The binder, a nanobody, covered a surface of a bacterial integron gene cassette protein made up of several strands and their adjoining loops. This surface mixed hydrophobic side chains with arginines and a glycine-rich stretch of exposed backbone.

Target: MLVRRIAVLDSAGIQHTVQEWGDFMRFQFADNTWSEWSRSGGRLLRGREHINPTDSDNVLEVAMTGEKLTVVQATE

Starting nanobody: QVQLVESGGGVVQPGRSLRLSCAASGSISSILEMGWYRQAPGKQRELVASILKILGPTNYADSVKGRFTISRDNSKNTMYLQMNSLKPEDTAVYYCYAAVSYNVPPPDPSGYNYWGQGTQVTVSS

Computed backbone of the complex, before any changes:
Amino acid sequence: MLVRRIAVLDSAGIQHTVQEWGDFMRFQFADNTWSEWSRSGGRLLRGREHINPTDSDNVLEVAMTGEKLTVVQATE
Amino acid sequence: QVQLVESGGGVVQPGRSLRLSCAASGSISSILEMGWYRQAPGKQRELVASILKILGPTNYADSVKGRFTISRDNSKNTMYLQMNSLKPEDTAVYYCYAAVSYNVPPPDPSGYNYWGQGTQVTVSS
Repeated sequence: MLVRRIAVLDSAGIQHTVQEWGDFMRFQFADNTWSEWSRSGGRLLRGREHINPTDSDNVLEVAMTGEKLTVVQATE
Repeated sequence: QVQLVESGGGVVQPGRSLRLSCAASGSISSILEMGWYRQAPGKQRELVASILKILGPTNYADSVKGRFTISRDNSKNTMYLQMNSLKPEDTAVYYCYAAVSYNVPPPDPSGYNYWGQGTQVTVSS
């Protein structure tokens, strides 16, 4: 499930979009009712590239290259 | 691996406040989301509040909007839930959770979220 789109700047100042995806899970009780959905984990993608979070709230990193991306804003 | 330890629960009268803490350790740079679920006796676990790591947007259950505030410490190691104007309906075990980033999807989706042991909040006259 797409959580949001995150606008980032590369080192050259060019804007890109990073997609934040979330995995969600629920389980079925013995009475056939379902639990609420809960977030299991997720990933960040720029197109086909995997993006990692960092220790900073507003800096991301391209997993393959180590390139830093600066977060500008996000839309839901 | 992420380890989560909740604290700050207790017994309080209606209208009073409590502040819950969730201390995170381990591979915390991989966290994408943290938050609080609660479970009252005989009820299903429900989301109370969540906060996304990147830019920090928050989300709240309708039943707690305007009364509860989720926040993170600047060090990013501890998340808080400020609970004001507590009601008997808020009585529950409160669980901290964290969802983490991964590059390869796990075979079981539950392999990438982590839960604390829970802290009891009781609101009673």

The structures and all effects on binding were computed predictions, not measurements. Residues are numbered sequentially along each chain, without an antibody scheme. Every step changed several binder residues together and was compared with the template, the best design up to that point.

## Step 1

I54L (CDR2), with Y102A and Y112W (CDR3), was predicted to bind far worse. No reliable complex emerged. In the template, I54 nestled among target I6, L44, L60 and V71, while Y102 hydrogen-bonded to target D23 and Y112 made only marginal contact. Losing the ring at 102 or altering the branching at 54 may have spoiled the fit.

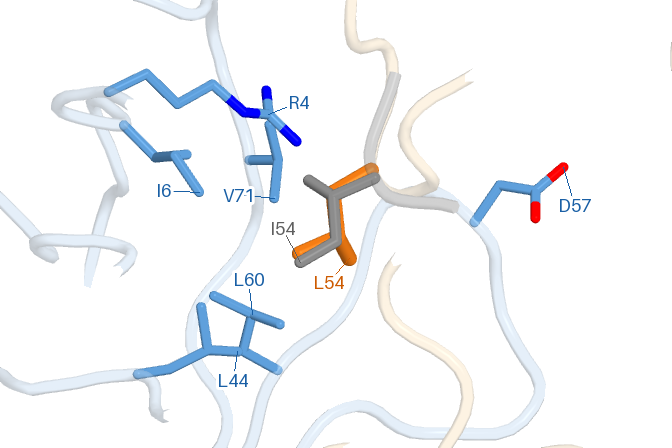
I54L near target I6, L44, L60 and V71, with the old side chain gray, the new one orange and target residues blue. Each close-up shows one of several predicted models, with close polar atoms joined by dashes; the text counts only contacts that most of the models share.

## Step 2

With L32T (CDR1), P109L and G111Q (CDR3), predicted binding was much weaker. The binder could not be placed with confidence. L32 had rested on target G42, L44 and P53, a patch probably less suited to small, polar threonine. The P109 backbone had bonded to target S40, and G111 had no stable partner.

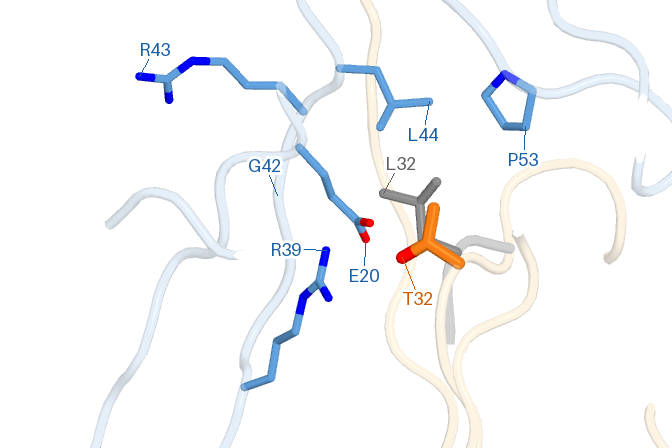
L32T near target G42, L44 and P53.

## Step 3

K53N (CDR2), V100T and S110W (CDR3) gave far lower predicted affinity. The binding mode became uncertain. K53 had hydrogen-bonded to the backbone of target T54, which the shorter asparagine might not reach. V100 had paired its backbone with target G42, and S110 lay against target M25, where tryptophan would need much more room.

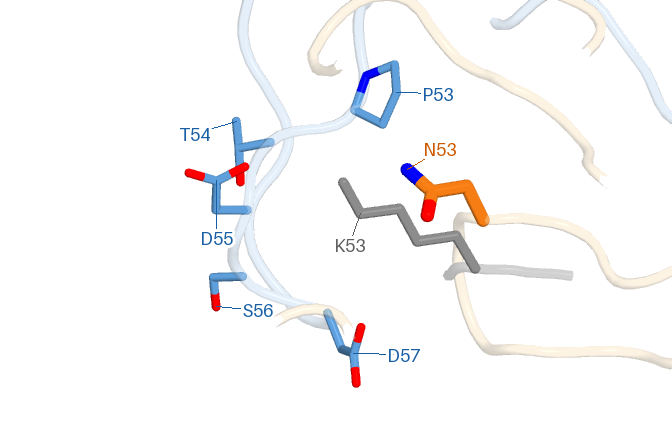
K53N beside target T54 and D55.

## Step 4

Together, I31L (CDR1), G111A and N113F (CDR3) were predicted to be very harmful. Positions 31 and 111 remained peripheral. F113 packed against target M25, R39 and S40 but lacked the hydrogen bonds of N113 to the latter two. Binder S29, L32 and E33 also lost contacts, suggesting that the ring shifted the binder.

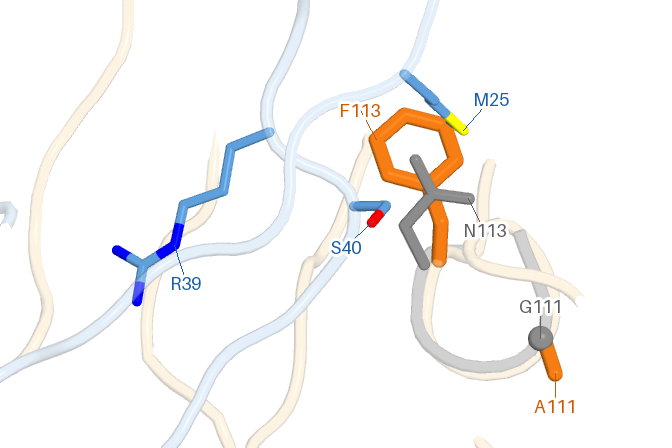
N113F and G111A near target M25, R39 and S40.

## Step 5

The variant carrying S29G (CDR1), L52R (CDR2) and Y112L (CDR3) was predicted to bind much worse. G29 gave up packing against target D55, whereas L112 gained contact with target D23 and S40. R52 formed a salt bridge to target E76 but sat close to target R4 and R39, where repulsion may have outweighed that gain.

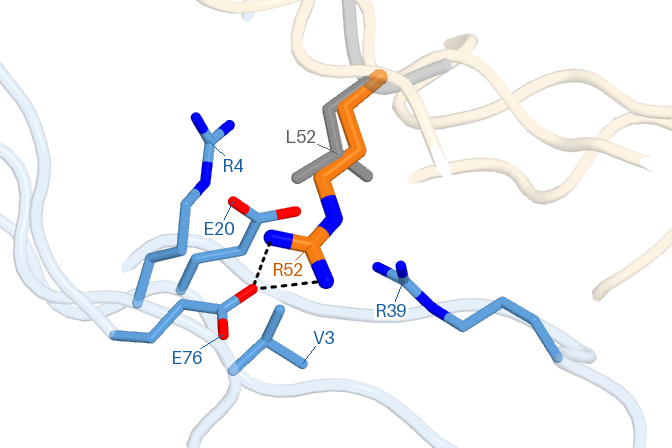
L52R among target R4, R39 and E76.

## Step 6

Predicted affinity fell sharply with A99S, N103P and S110D, all in CDR3. No dependable structure of the complex resulted. The original residues had contacted target R39, H50 and M25, respectively. Aspartate beside methionine was a plausible mismatch, and proline may have constrained the loop.

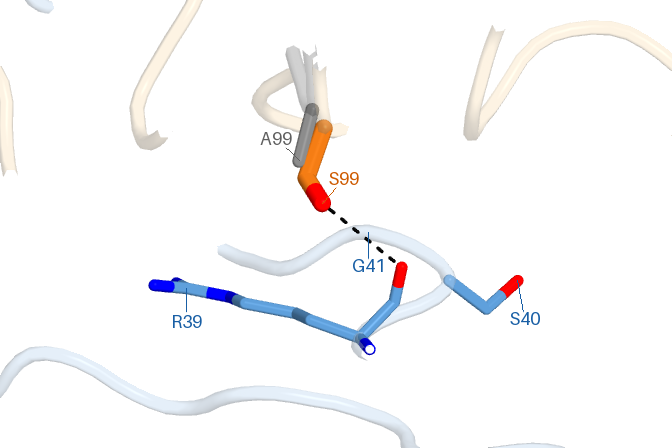
A99S near target R39, S40 and G41.

## Step 7

L52R (CDR2), combined with A99S and P109G (CDR3), made predicted binding far weaker. The binder's position was unresolved. Arginine again replaced the leucine facing target R4, and serine the alanine against target R39. Glycine may also have loosened the backbone that bonded to target S40.

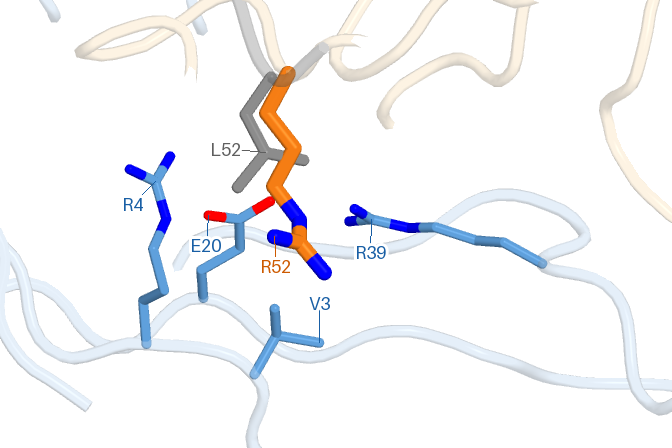
L52R near target R4 and R39.

## Step 8

L52D and L55Y (CDR2), with P105V (CDR3), were predicted to be strongly harmful. Although aspartate could in principle complement target R4, no credible complex formed. L55 had fitted against target V71, Q73 and A74, where tyrosine may have been too bulky. P105 had only grazed target R43.

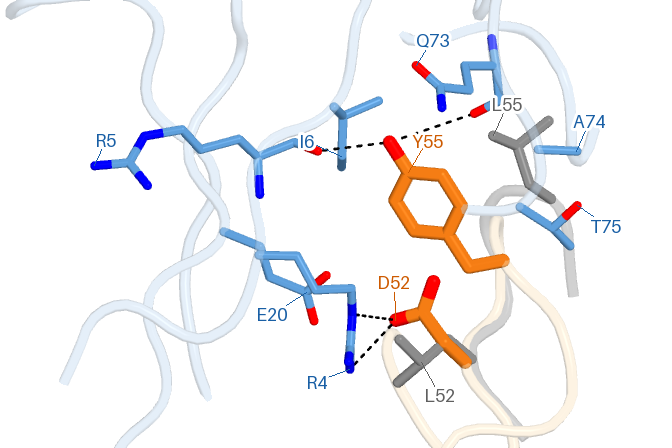
L55Y and L52D near target R4, Q73 and A74.

## Step 9

The CDR3 changes V100T, S101T and S110T lowered predicted affinity. T100 kept the backbone bond to target G42, and T101 still met target P53. However, T110 no longer held contact with target M25, and binder S29 left target D55. These losses may have outweighed new packing between binder Y102 and target R43.

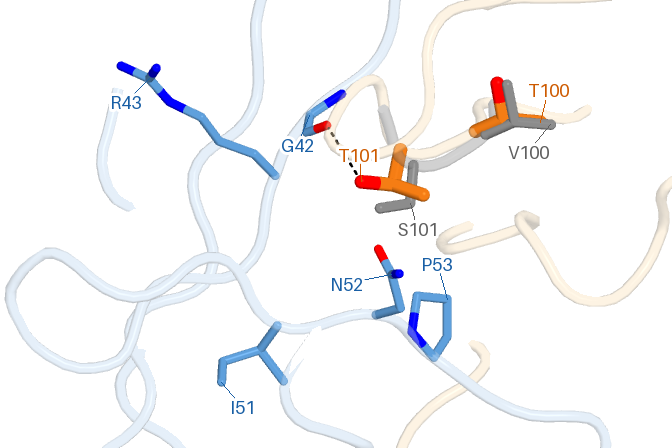
S101T and V100T near target G42 and P53.

## Step 10

For S30G and L32V (CDR1) with Y112I (CDR3), predicted binding was much weaker. The model settled on no clear arrangement. S30 and Y112 had scarcely met the target, so shortening L32, which reached target G42, L44 and P53, was a plausible cause, though not an isolated one.

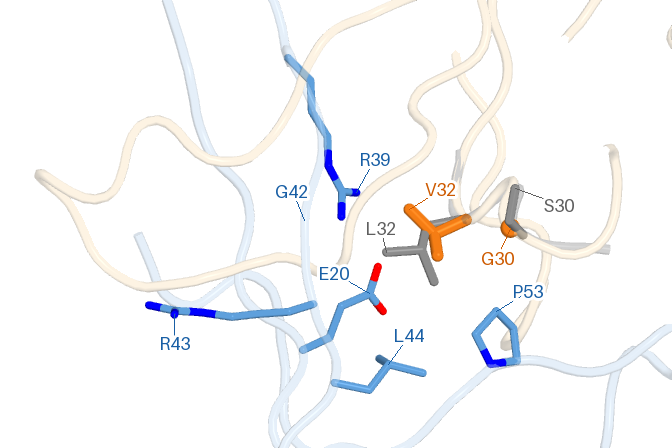
L32V and S30G, laid onto the template's pose, near target G42, L44 and P53.

## Step 11

A design with S29G and E33K (CDR1) and K53S (CDR2) was predicted to bind far worse. Its placement was unreliable. E33 had formed a salt bridge with target R39, which lysine would probably repel. The side chains that had contacted target D55 and the T54 backbone, S29 and K53, were also cut back.

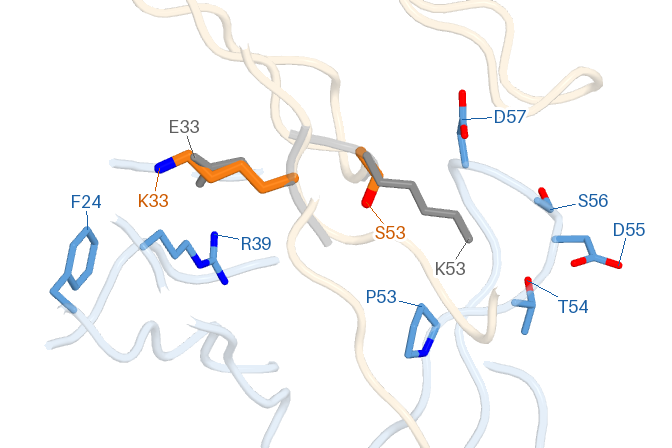
E33K and K53S, laid onto the template's pose, near target R39, T54 and D55.

## Step 12

S30R (CDR1), L52P (CDR2) and N113L (CDR3) left predicted affinity about the same. R30 gained a hydrogen bond to target N52, and P52 still packed on target R4. L113 touched target S40 without the asparagine's hydrogen bonds, while binder L55 moved from target V71 toward D57 and N58. Gains and losses apparently balanced, and the template was retained.

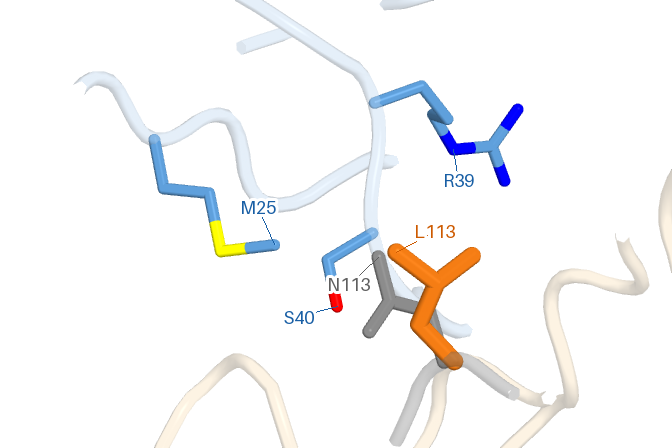
N113L near target M25, R39 and S40.

## Step 13

With G56S (CDR2), N103S and N113G (CDR3), the nanobody was predicted to bind better. It became the new template. S56 brushed target D57, and S103 added a backbone hydrogen bond to its packing on target H50. G113 gave up the bonds to target R39 and S40, but binder L32 gained contact with target R43, and framework Q44 with target S35 and E36. Smaller CDR3 side chains may have let the binder settle differently.

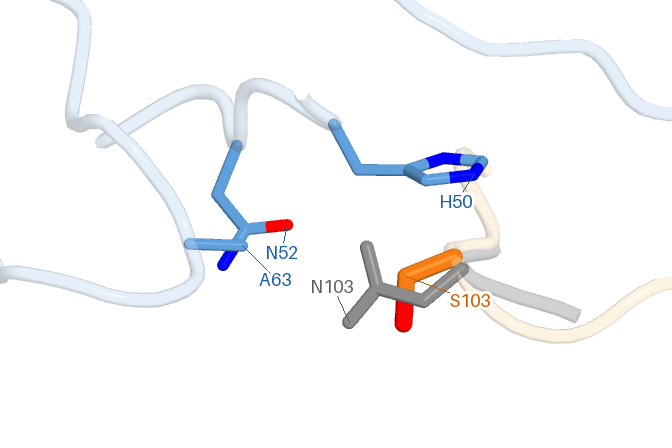
N103S beside target H50 and N52.

## Step 14

L52Y (CDR2), S103P and G113N (CDR3) were predicted to be very harmful. Y52 extended from target R4 to V3, and P103 kept the backbone bond to target H50 but lost the packing. N113 restored its hydrogen bonds to target R39 and S40, yet binder E33 and Y37 lost contacts with that arginine. The added bulk may have displaced the binder.

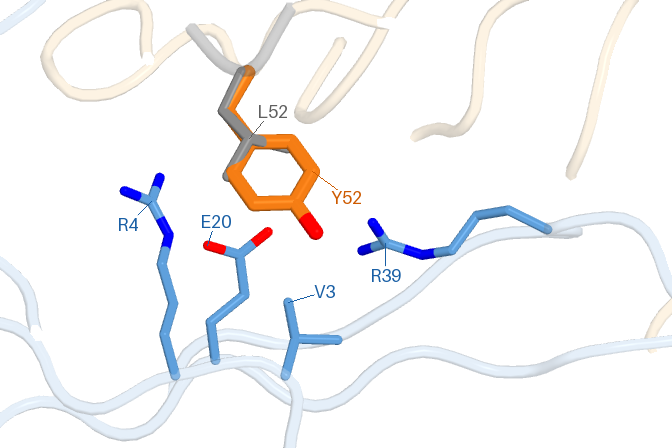
L52Y near target V3, R4 and R39.

## Step 15

Predicted affinity was higher with E33L (CDR1), I54V (CDR2) and Y102W (CDR3). All were carried forward. L33 traded the salt bridge for packing on target R39 and G41. V54 kept its backbone bond to target R4 and its contacts with I6 and V71, though not L44 or L60. W102 lay on target G42 and R43, losing the hydrogen bonds to D23 and G42. Framework Y37 gained packing on target M25 and F27 and a bond to S38, so improved nonpolar fit may have compensated.

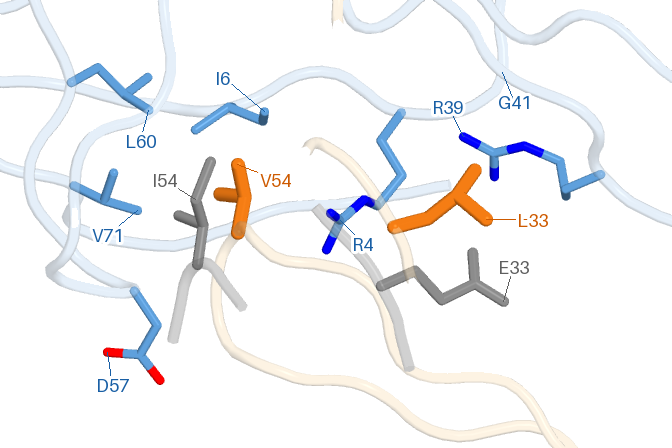
I54V and E33L near target R4, I6, R39, G41 and V71.

## Step 16

S30R (CDR1), K53W (CDR2) and Y97E (CDR3) made predicted binding far weaker. No trustworthy complex was obtained. K53 had engaged target T54 and D55, while Y97 had covered target M25 and bonded to the S40 backbone. Since S30R appeared without net harm in step 12, losing the lysine or replacing the ring with a charge was the likelier cause.

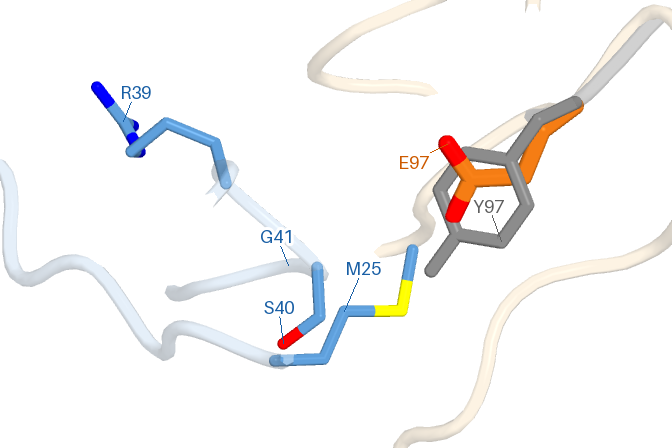
Y97E, laid onto the template's pose, near target M25, R39 and S40.

## What the target favored

The best design came from step 15 and differed from the start by E33L, I54V, G56S, Y102W, N103S and N113G. It was predicted to bind better, with a confidently modelled interface.

Final nanobody: QVQLVESGGGVVQPGRSLRLSCAASGSISSILLMGWYRQAPGKQRELVASILKVLSPTNYADSVKGRFTISRDNSKNTMYLQMNSLKPEDTAVYYCYAAVSWSVPPPDPSGYGYWGQGTQVTVSS

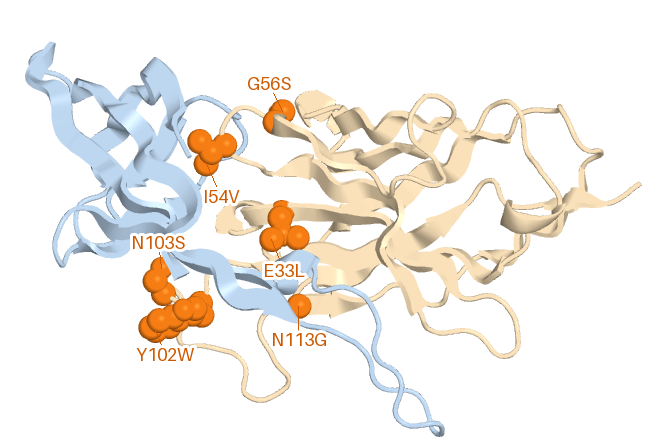
The final complex, with the target pale blue, the binder pale orange and side chains that differ from the start as orange spheres.

Because changes came in groups, preferences at single positions remain inferences. The predictions favored aliphatic binder side chains: L32 against target G42 and L44, L33 along target R39, and V54 and L55 around target V71. Aromatic residues suited the rest, with Y37, Y97 and W115 over target M25, and W102 on target G42 and R43. Polar contacts came from binder K53 and S56 at the target's T54–D57 loop, and from framework Q44 at target T33 and S35. Small residues were favored at binder positions 103 and 113.

The predictions argued against shortening binder L32, replacing K53 or Y97, placing proline at 103, adding charge or a large ring at 52, and putting lysine at 33, opposite target R39. Overall, they favored close packing over keeping every hydrogen bond or salt bridge.